A nanobody for a putative endonuclease-reverse transcriptase

Our target is a putative endonuclease-reverse transcriptase, or possibly one domain of it, from the triatomine bug Panstrongylus lignarius. The site we are looking at is a patch of helices and adjoining loops, with a mix of acidic, basic and hydrophobic side chains.

Here is the target: MKKISTLRIKAKFFSISLINVHAPTEDKDEEVKDEFYGQLEAVYDSIPSNDIKIVLGDFNAKLGQEESYRPFLGRHSLHEISNENGMRMIDFAISKNMSIRSTQFPHKNIHKETWRTPDGLRENQIDHVMIDFRHASDICDVKSCRGADGDSDHNLVRIMYRQRISLNKRKLGTVEKKWNIEKLKLDEKCRENISRK

And here is the starting nanobody: QVQLVETGGGLVQAGGSLRLSCAASGSTSGIYAMGWFRQAPGKEREFVATIYVVPDFTYYADSVKGRFTISRDNGKNMVYLQMHSLKPEDTAIYYCAALVRLGRTRSRLYVYWGQGTQVTVSS

Every structure and every effect on binding that follows is a computational judgment, with nothing measured. Each design is built on the best so far, which I call the working design. Substitutions are always in the nanobody, whose binding loops are CDR1, CDR2 and CDR3, and I say so whenever residues belong to the target.

1. We begin with V54M and P55V in CDR2 and S107R in CDR3. The starting nanobody has no reliable placement on the target, so the old residues have no known partners. The variant's predicted affinity decreases. It has no reliable placement either, so contacts cannot tell us why.

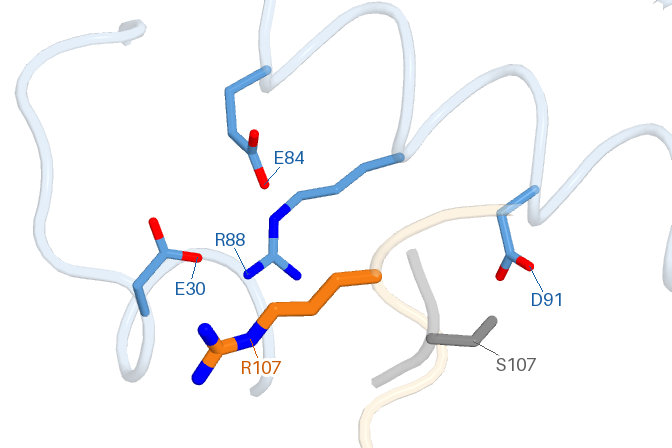
S107R is shown near target E30, E84, R88 and D91, with the old side chain gray, the new one orange and target residues blue. Throughout, dashed lines are the polar contacts of just the one model drawn; the text counts only contacts that most of the models share.

2. Next, R101P replaces a CDR3 arginine whose partners are likewise unknown. The model suggests that this leaves affinity lower than before. Proline removes a charge and constrains the backbone, and either might matter, but the pose is too uncertain to say.

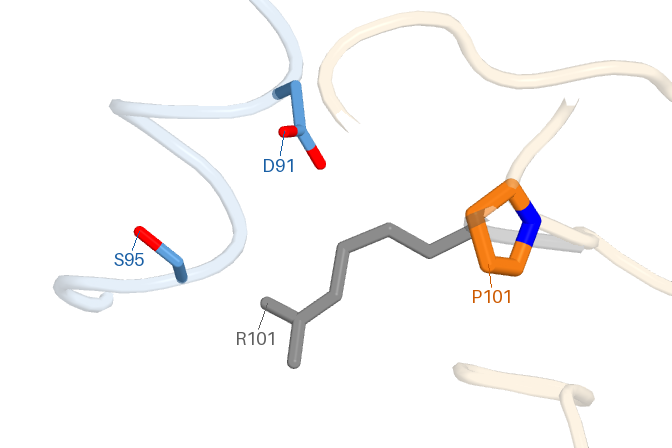
R101P is shown with target D91 and S95.

3. R101Y gives the same position an aromatic ring. It appears detrimental to predicted binding, again without a trustworthy pose. With two very different replacements losing ground, I infer that the arginine itself is useful.

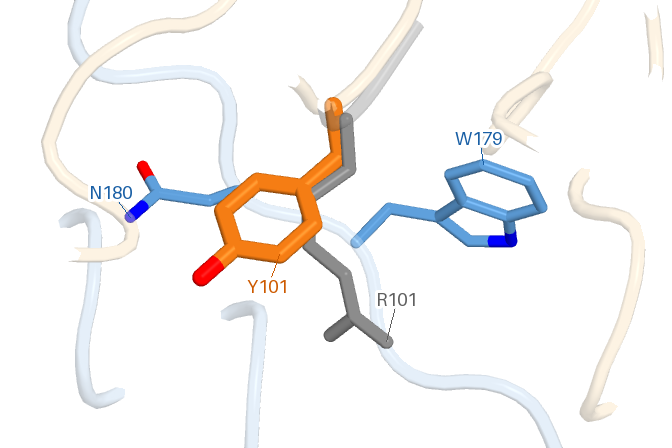
R101Y is shown with target W179 and N180, the old binder laid onto the new pose.

4. Now take P55Y in CDR2 with S107Q in CDR3, still with no contacts to guide us. Honestly, this mutant looks like a wash in the prediction. Its placement remains unresolved, and we stay with the starting sequence.

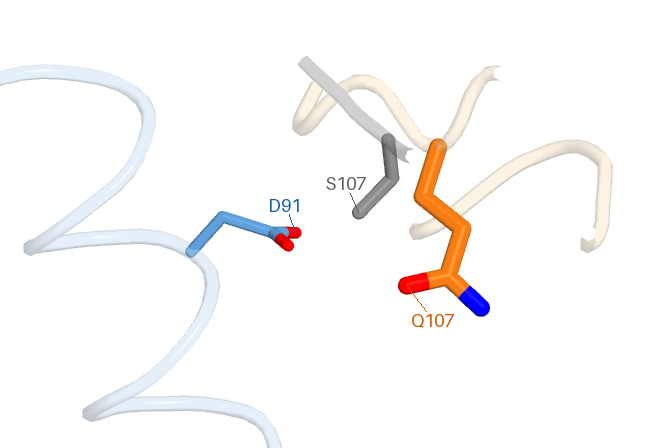
S107Q is shown beside target D91.

5. T105S and V111T are small CDR3 substitutions at positions without established partners. If tested, the pair is expected to come out ahead, and it becomes the working design. A credible pose emerges, in which T111 rests against target S68 and hydrogen-bonds to it, while S105 only grazes target E30 and R88. Threonine keeps valine's shape and adds a hydroxyl, which plausibly suits a serine neighbor, though neither substitution is tested alone.

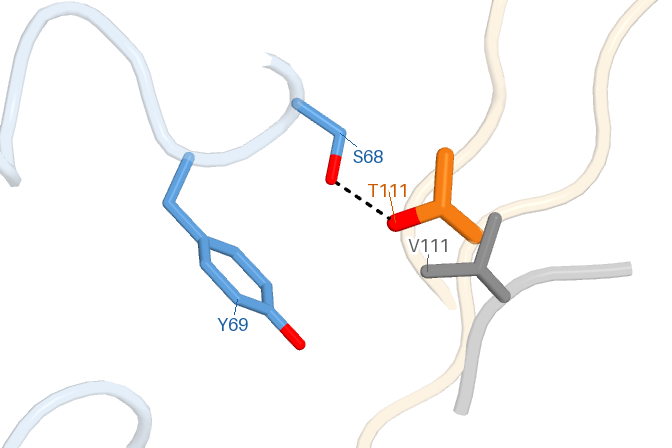
V111T is shown with target S68 and Y69.

6. This design combines Y59R, R106K and T111Y. In CDR2, Y59 lies against target P71, F72 and F133 and hydrogen-bonds to target N97. In CDR3, R106 forms salt bridges with target E41 and D91, and T111 bonds to target S68. Predicted affinity falls sharply, and the defined pose disappears. Disturbing three contact points at once probably costs too much.

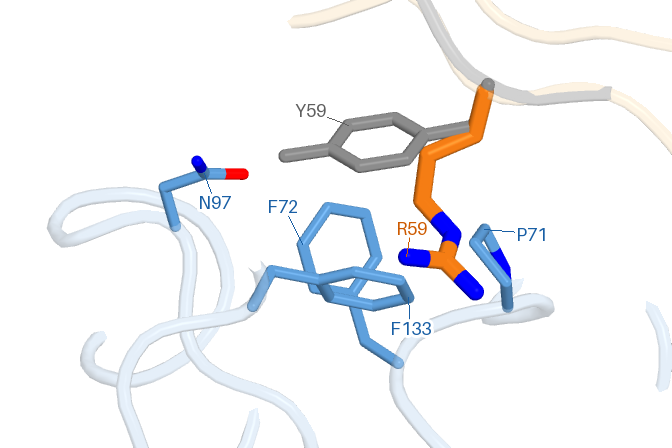
Y59R is overlaid on the earlier pose with target P71, F72, N97 and F133.

7. Here T50D in CDR2 joins R106T and S107L. T50 just brushes target R70, R106 supplies those salt bridges, and S107 sits against target E84 and R88. The model suggests much lower affinity and finds no convincing placement. A short, neutral threonine cannot replace the salt bridges, which is one possible cause among the three changes.

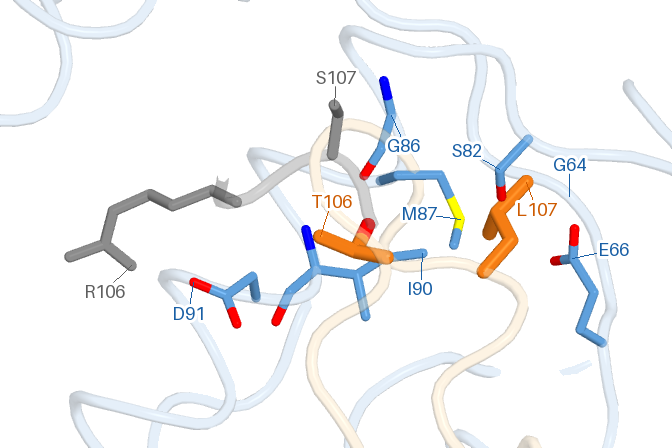
R106T and S107L are overlaid on the earlier pose near target E66, M87, I90 and D91.

8. Consider F57H, R101Y and S107K. F57, in CDR2, leans on target N97, R101 pairs with target D91, and S107 meets target E84 and R88. The combination appears severely detrimental to modelled binding, leaving no dependable pose. Losing the R101 salt bridge would fit both earlier substitutions there, although the other changes may contribute.

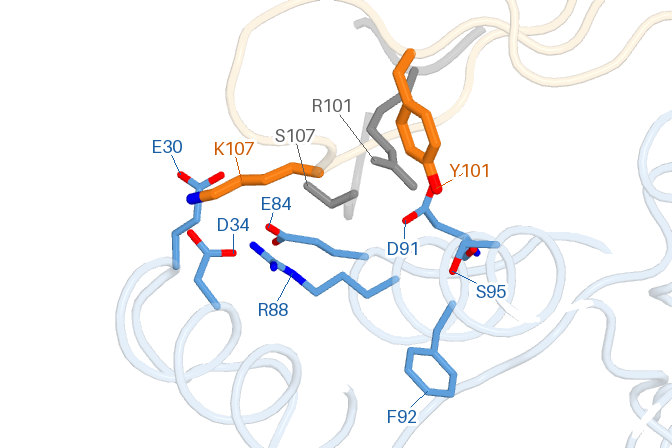
S107K and R101Y are overlaid on the earlier pose near target E84, R88, D91 and S95.

9. Now Y59R comes with L99F and S105K in CDR3. Y59 covers the target patch around P71, L99 touches target Y69, and S105 skims target E30 and R88. Honestly, the prediction looks like a long step backward, with no clear pose to inspect. Y59R has now featured in two large losses, which makes it suspect without isolating it.

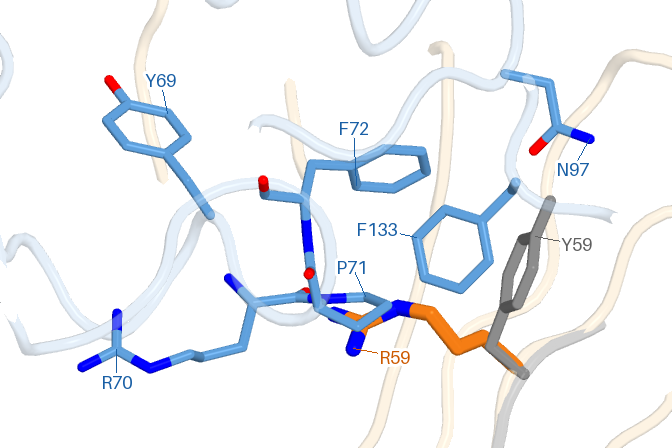
Y59R is overlaid on the earlier pose near target R70, P71, F72 and F133.

10. F57A removes the ring that meets target N97, while R106K changes the side chain bridging target E41 and D91. If tested, this design is expected to finish far behind the working design. Its placement is uncertain. Lysine keeps the charge but lacks arginine's broad hydrogen-bonding head, so that difference, the missing ring, or both could be responsible.

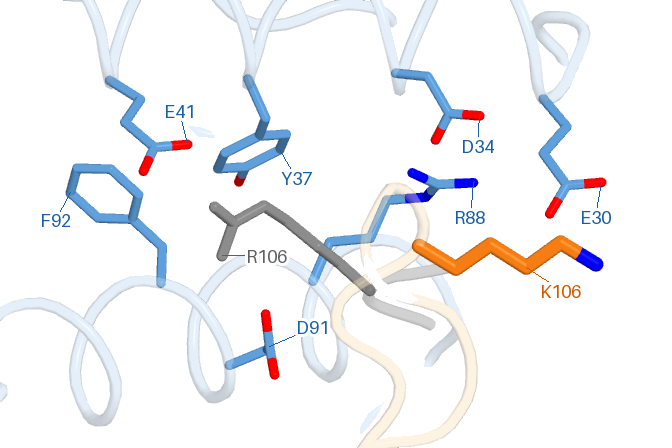
R106K is overlaid on the earlier pose near target Y37, E41, R88 and D91.

11. Y52Q is a single substitution in CDR2, where the tyrosine presses against target F72 and I94. The variant's predicted affinity increases greatly, and we carry it forward. Q52 hydrogen-bonds to the backbone of target I94 and to target N97. This time the credit belongs to one change. The slimmer amide probably satisfies polar groups that the bulky ring leaves unpaired.

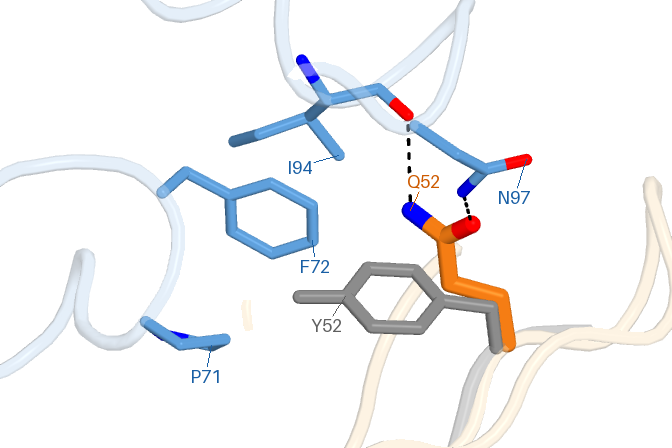
Y52Q is shown with target P71, F72, I94 and N97.

12. P55G and S107G put glycine into two loops. P55 hardly reaches target S95 and N97, while S107 now hydrogen-bonds to target E84 and touches target R88. The model suggests that affinity stays about where it was, so the working design stands. G55 has no steady partner, the G107 backbone bonds to target D91, and nanobody Y32 and Y59 pick up contacts. The gains and losses may simply cancel.

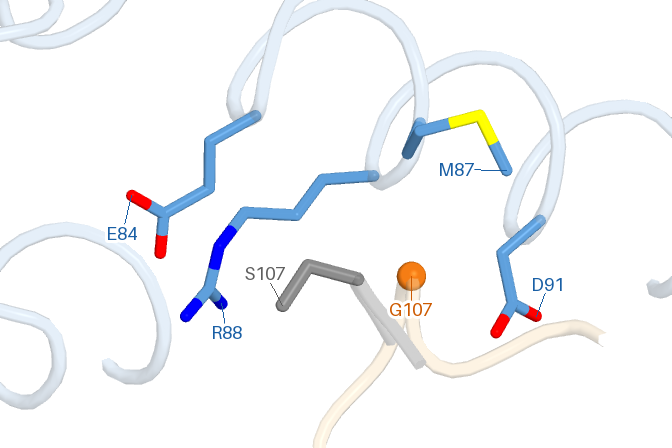
S107G is shown with target E84, M87, R88 and D91.

13. Now S107G accompanies R106Y and, in CDR1, Y32R. Y32 bonds to target D91 and touches target I94, R106 bridges target E41 and D91, and S107 bonds to target E84. The trio appears beneficial to predicted binding and becomes the working design. Y106 lies against target Y37, E41, R88, D91 and F92, hydrogen-bonding to that glutamate and, through its own backbone, to that arginine. The G107 backbone bonds to target D91, R101 gains a bond to target S95, and R32 makes only glancing contact. I suspect the ring's fit against the helices outweighs the lost salt bridges, but the gain belongs to the set.

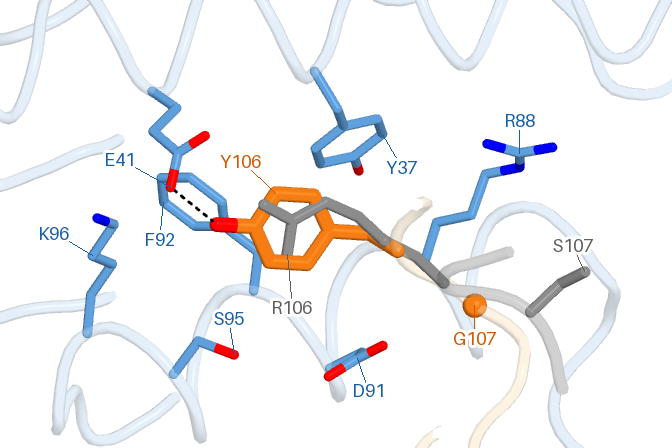
R106Y and S107G are shown with target Y37, E41, R88, D91 and F92.

14. Y59E and S105R introduce opposite charges. Y59 rests on target P71 and F133, and S105 now hydrogen-bonds to target D34. Honestly, the computed result looks like a wash, and we keep neither. E59 retains the tyrosine's partners and R105 forms a salt bridge with target D34, but framework F37 loses target E67 and Q52 loses target F72. Those losses may offset the new bridge.

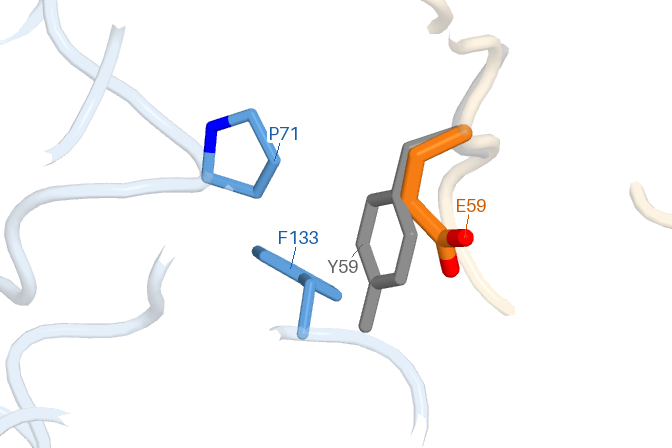
Y59E is shown with target P71 and F133.

15. Next come R32S, F57Y and Y106R. R32 grazes target S95, F57 contacts target N97 and F133, and Y106 spans the helical face. If tested, this variant is expected to trail the working design. R106 recovers its salt bridges, yet S32 has no steady partner, Y57 loses target F133, and R101 loses its bond to target S95. That fits a preference for tyrosine at 106 without proving it.

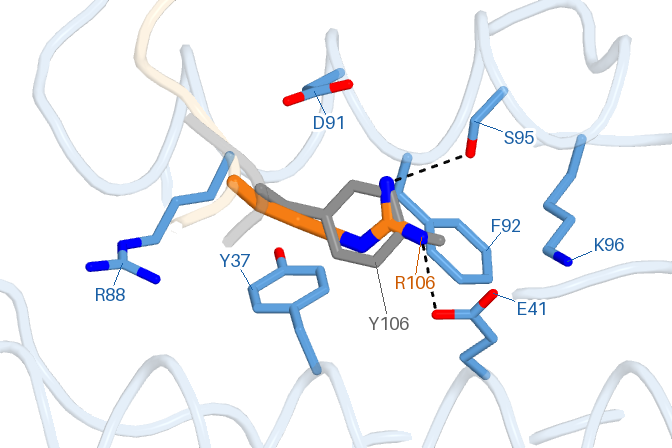
Y106R is shown with target Y37, E41, D91, F92 and S95.

16. Here Y106R, again replacing the ring beside target Y37 and F92, is paired with L99I, at a leucine touching target S68 and Y69. Predicted affinity drops steeply, and no reliable pose remains. Since arginine at 106 allows a pose in other designs, isoleucine's branching near the backbone may be the larger problem.

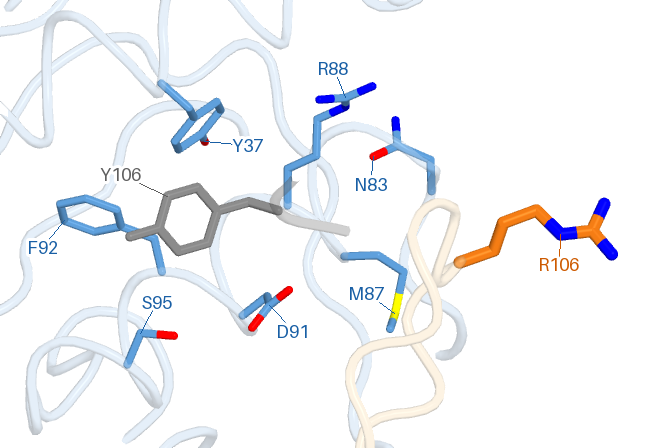
Y106R is overlaid on the earlier pose near target Y37, R88, D91 and F92.

17. Y106L, L109F and T111R all fall in CDR3. Y106 bonds to target E41, L109 nestles against target Y69 and D91, and T111 bonds to target S68. The model suggests far lower affinity and cannot place the variant with confidence. Removing two hydroxyls while adding bulk at 109 and 111 could explain it.

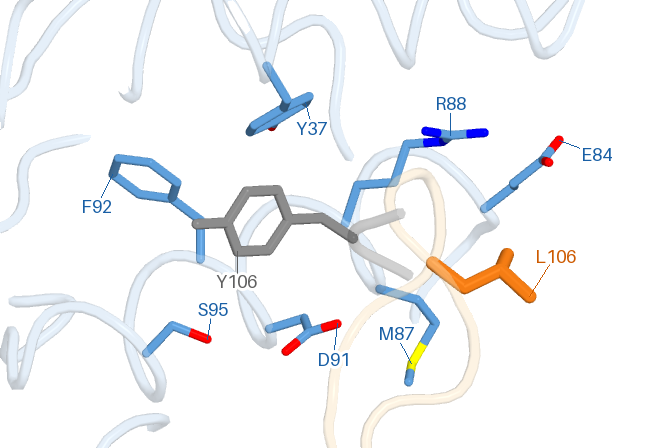
Y106L is overlaid on the earlier pose near target Y37, R88, D91 and F92.

The best overall is design 13, carrying Y32R, Y52Q, T105S, R106Y, S107G and V111T. It is predicted to bind far better than the start, through a confidently modelled interface.

Its sequence is: QVQLVETGGGLVQAGGSLRLSCAASGSTSGIRAMGWFRQAPGKEREFVATIQVVPDFTYYADSVKGRFTISRDNGKNMVYLQMHSLKPEDTAIYYCAALVRLGRSYGRLYTYWGQGTQVTVSS

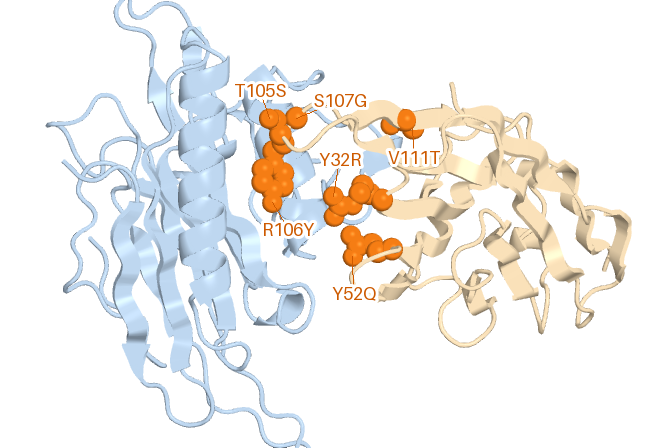
The final complex is shown with the target pale blue, the nanobody pale orange and the substituted side chains as orange spheres.

So what does this target want? Along its helices, the predictions favor arginine at nanobody position 101 to pair with target D91, and tyrosine at 106 to lie against target Y37 and F92 and bond to target E41. Glycine at 107 accompanies that tyrosine and offers a backbone hydrogen bond. They also favor neutral polar side chains: glutamine at 52 by the target I94 backbone, our clearest single gain, and threonine at 111 by target S68, introduced together with serine at 105.

Around these, the modelled interface uses leucines at 99 and 109 against target Y69, and aromatic rings at 57 and 59 against target F133, although glutamate at 59 is tolerated alongside arginine at 105. Framework F37, R45, F47 and W113, never varied here, meet the target stretch from E67 to P71.

The predictions argue against replacing R101. More tentatively, because these changes come in groups, they disfavor lysine, threonine or leucine at 106, arginine at 59, bulky residues at 111, and substitutions of F57, L99 or L109. And an added salt bridge, as we have seen, is no guarantee of better predicted binding.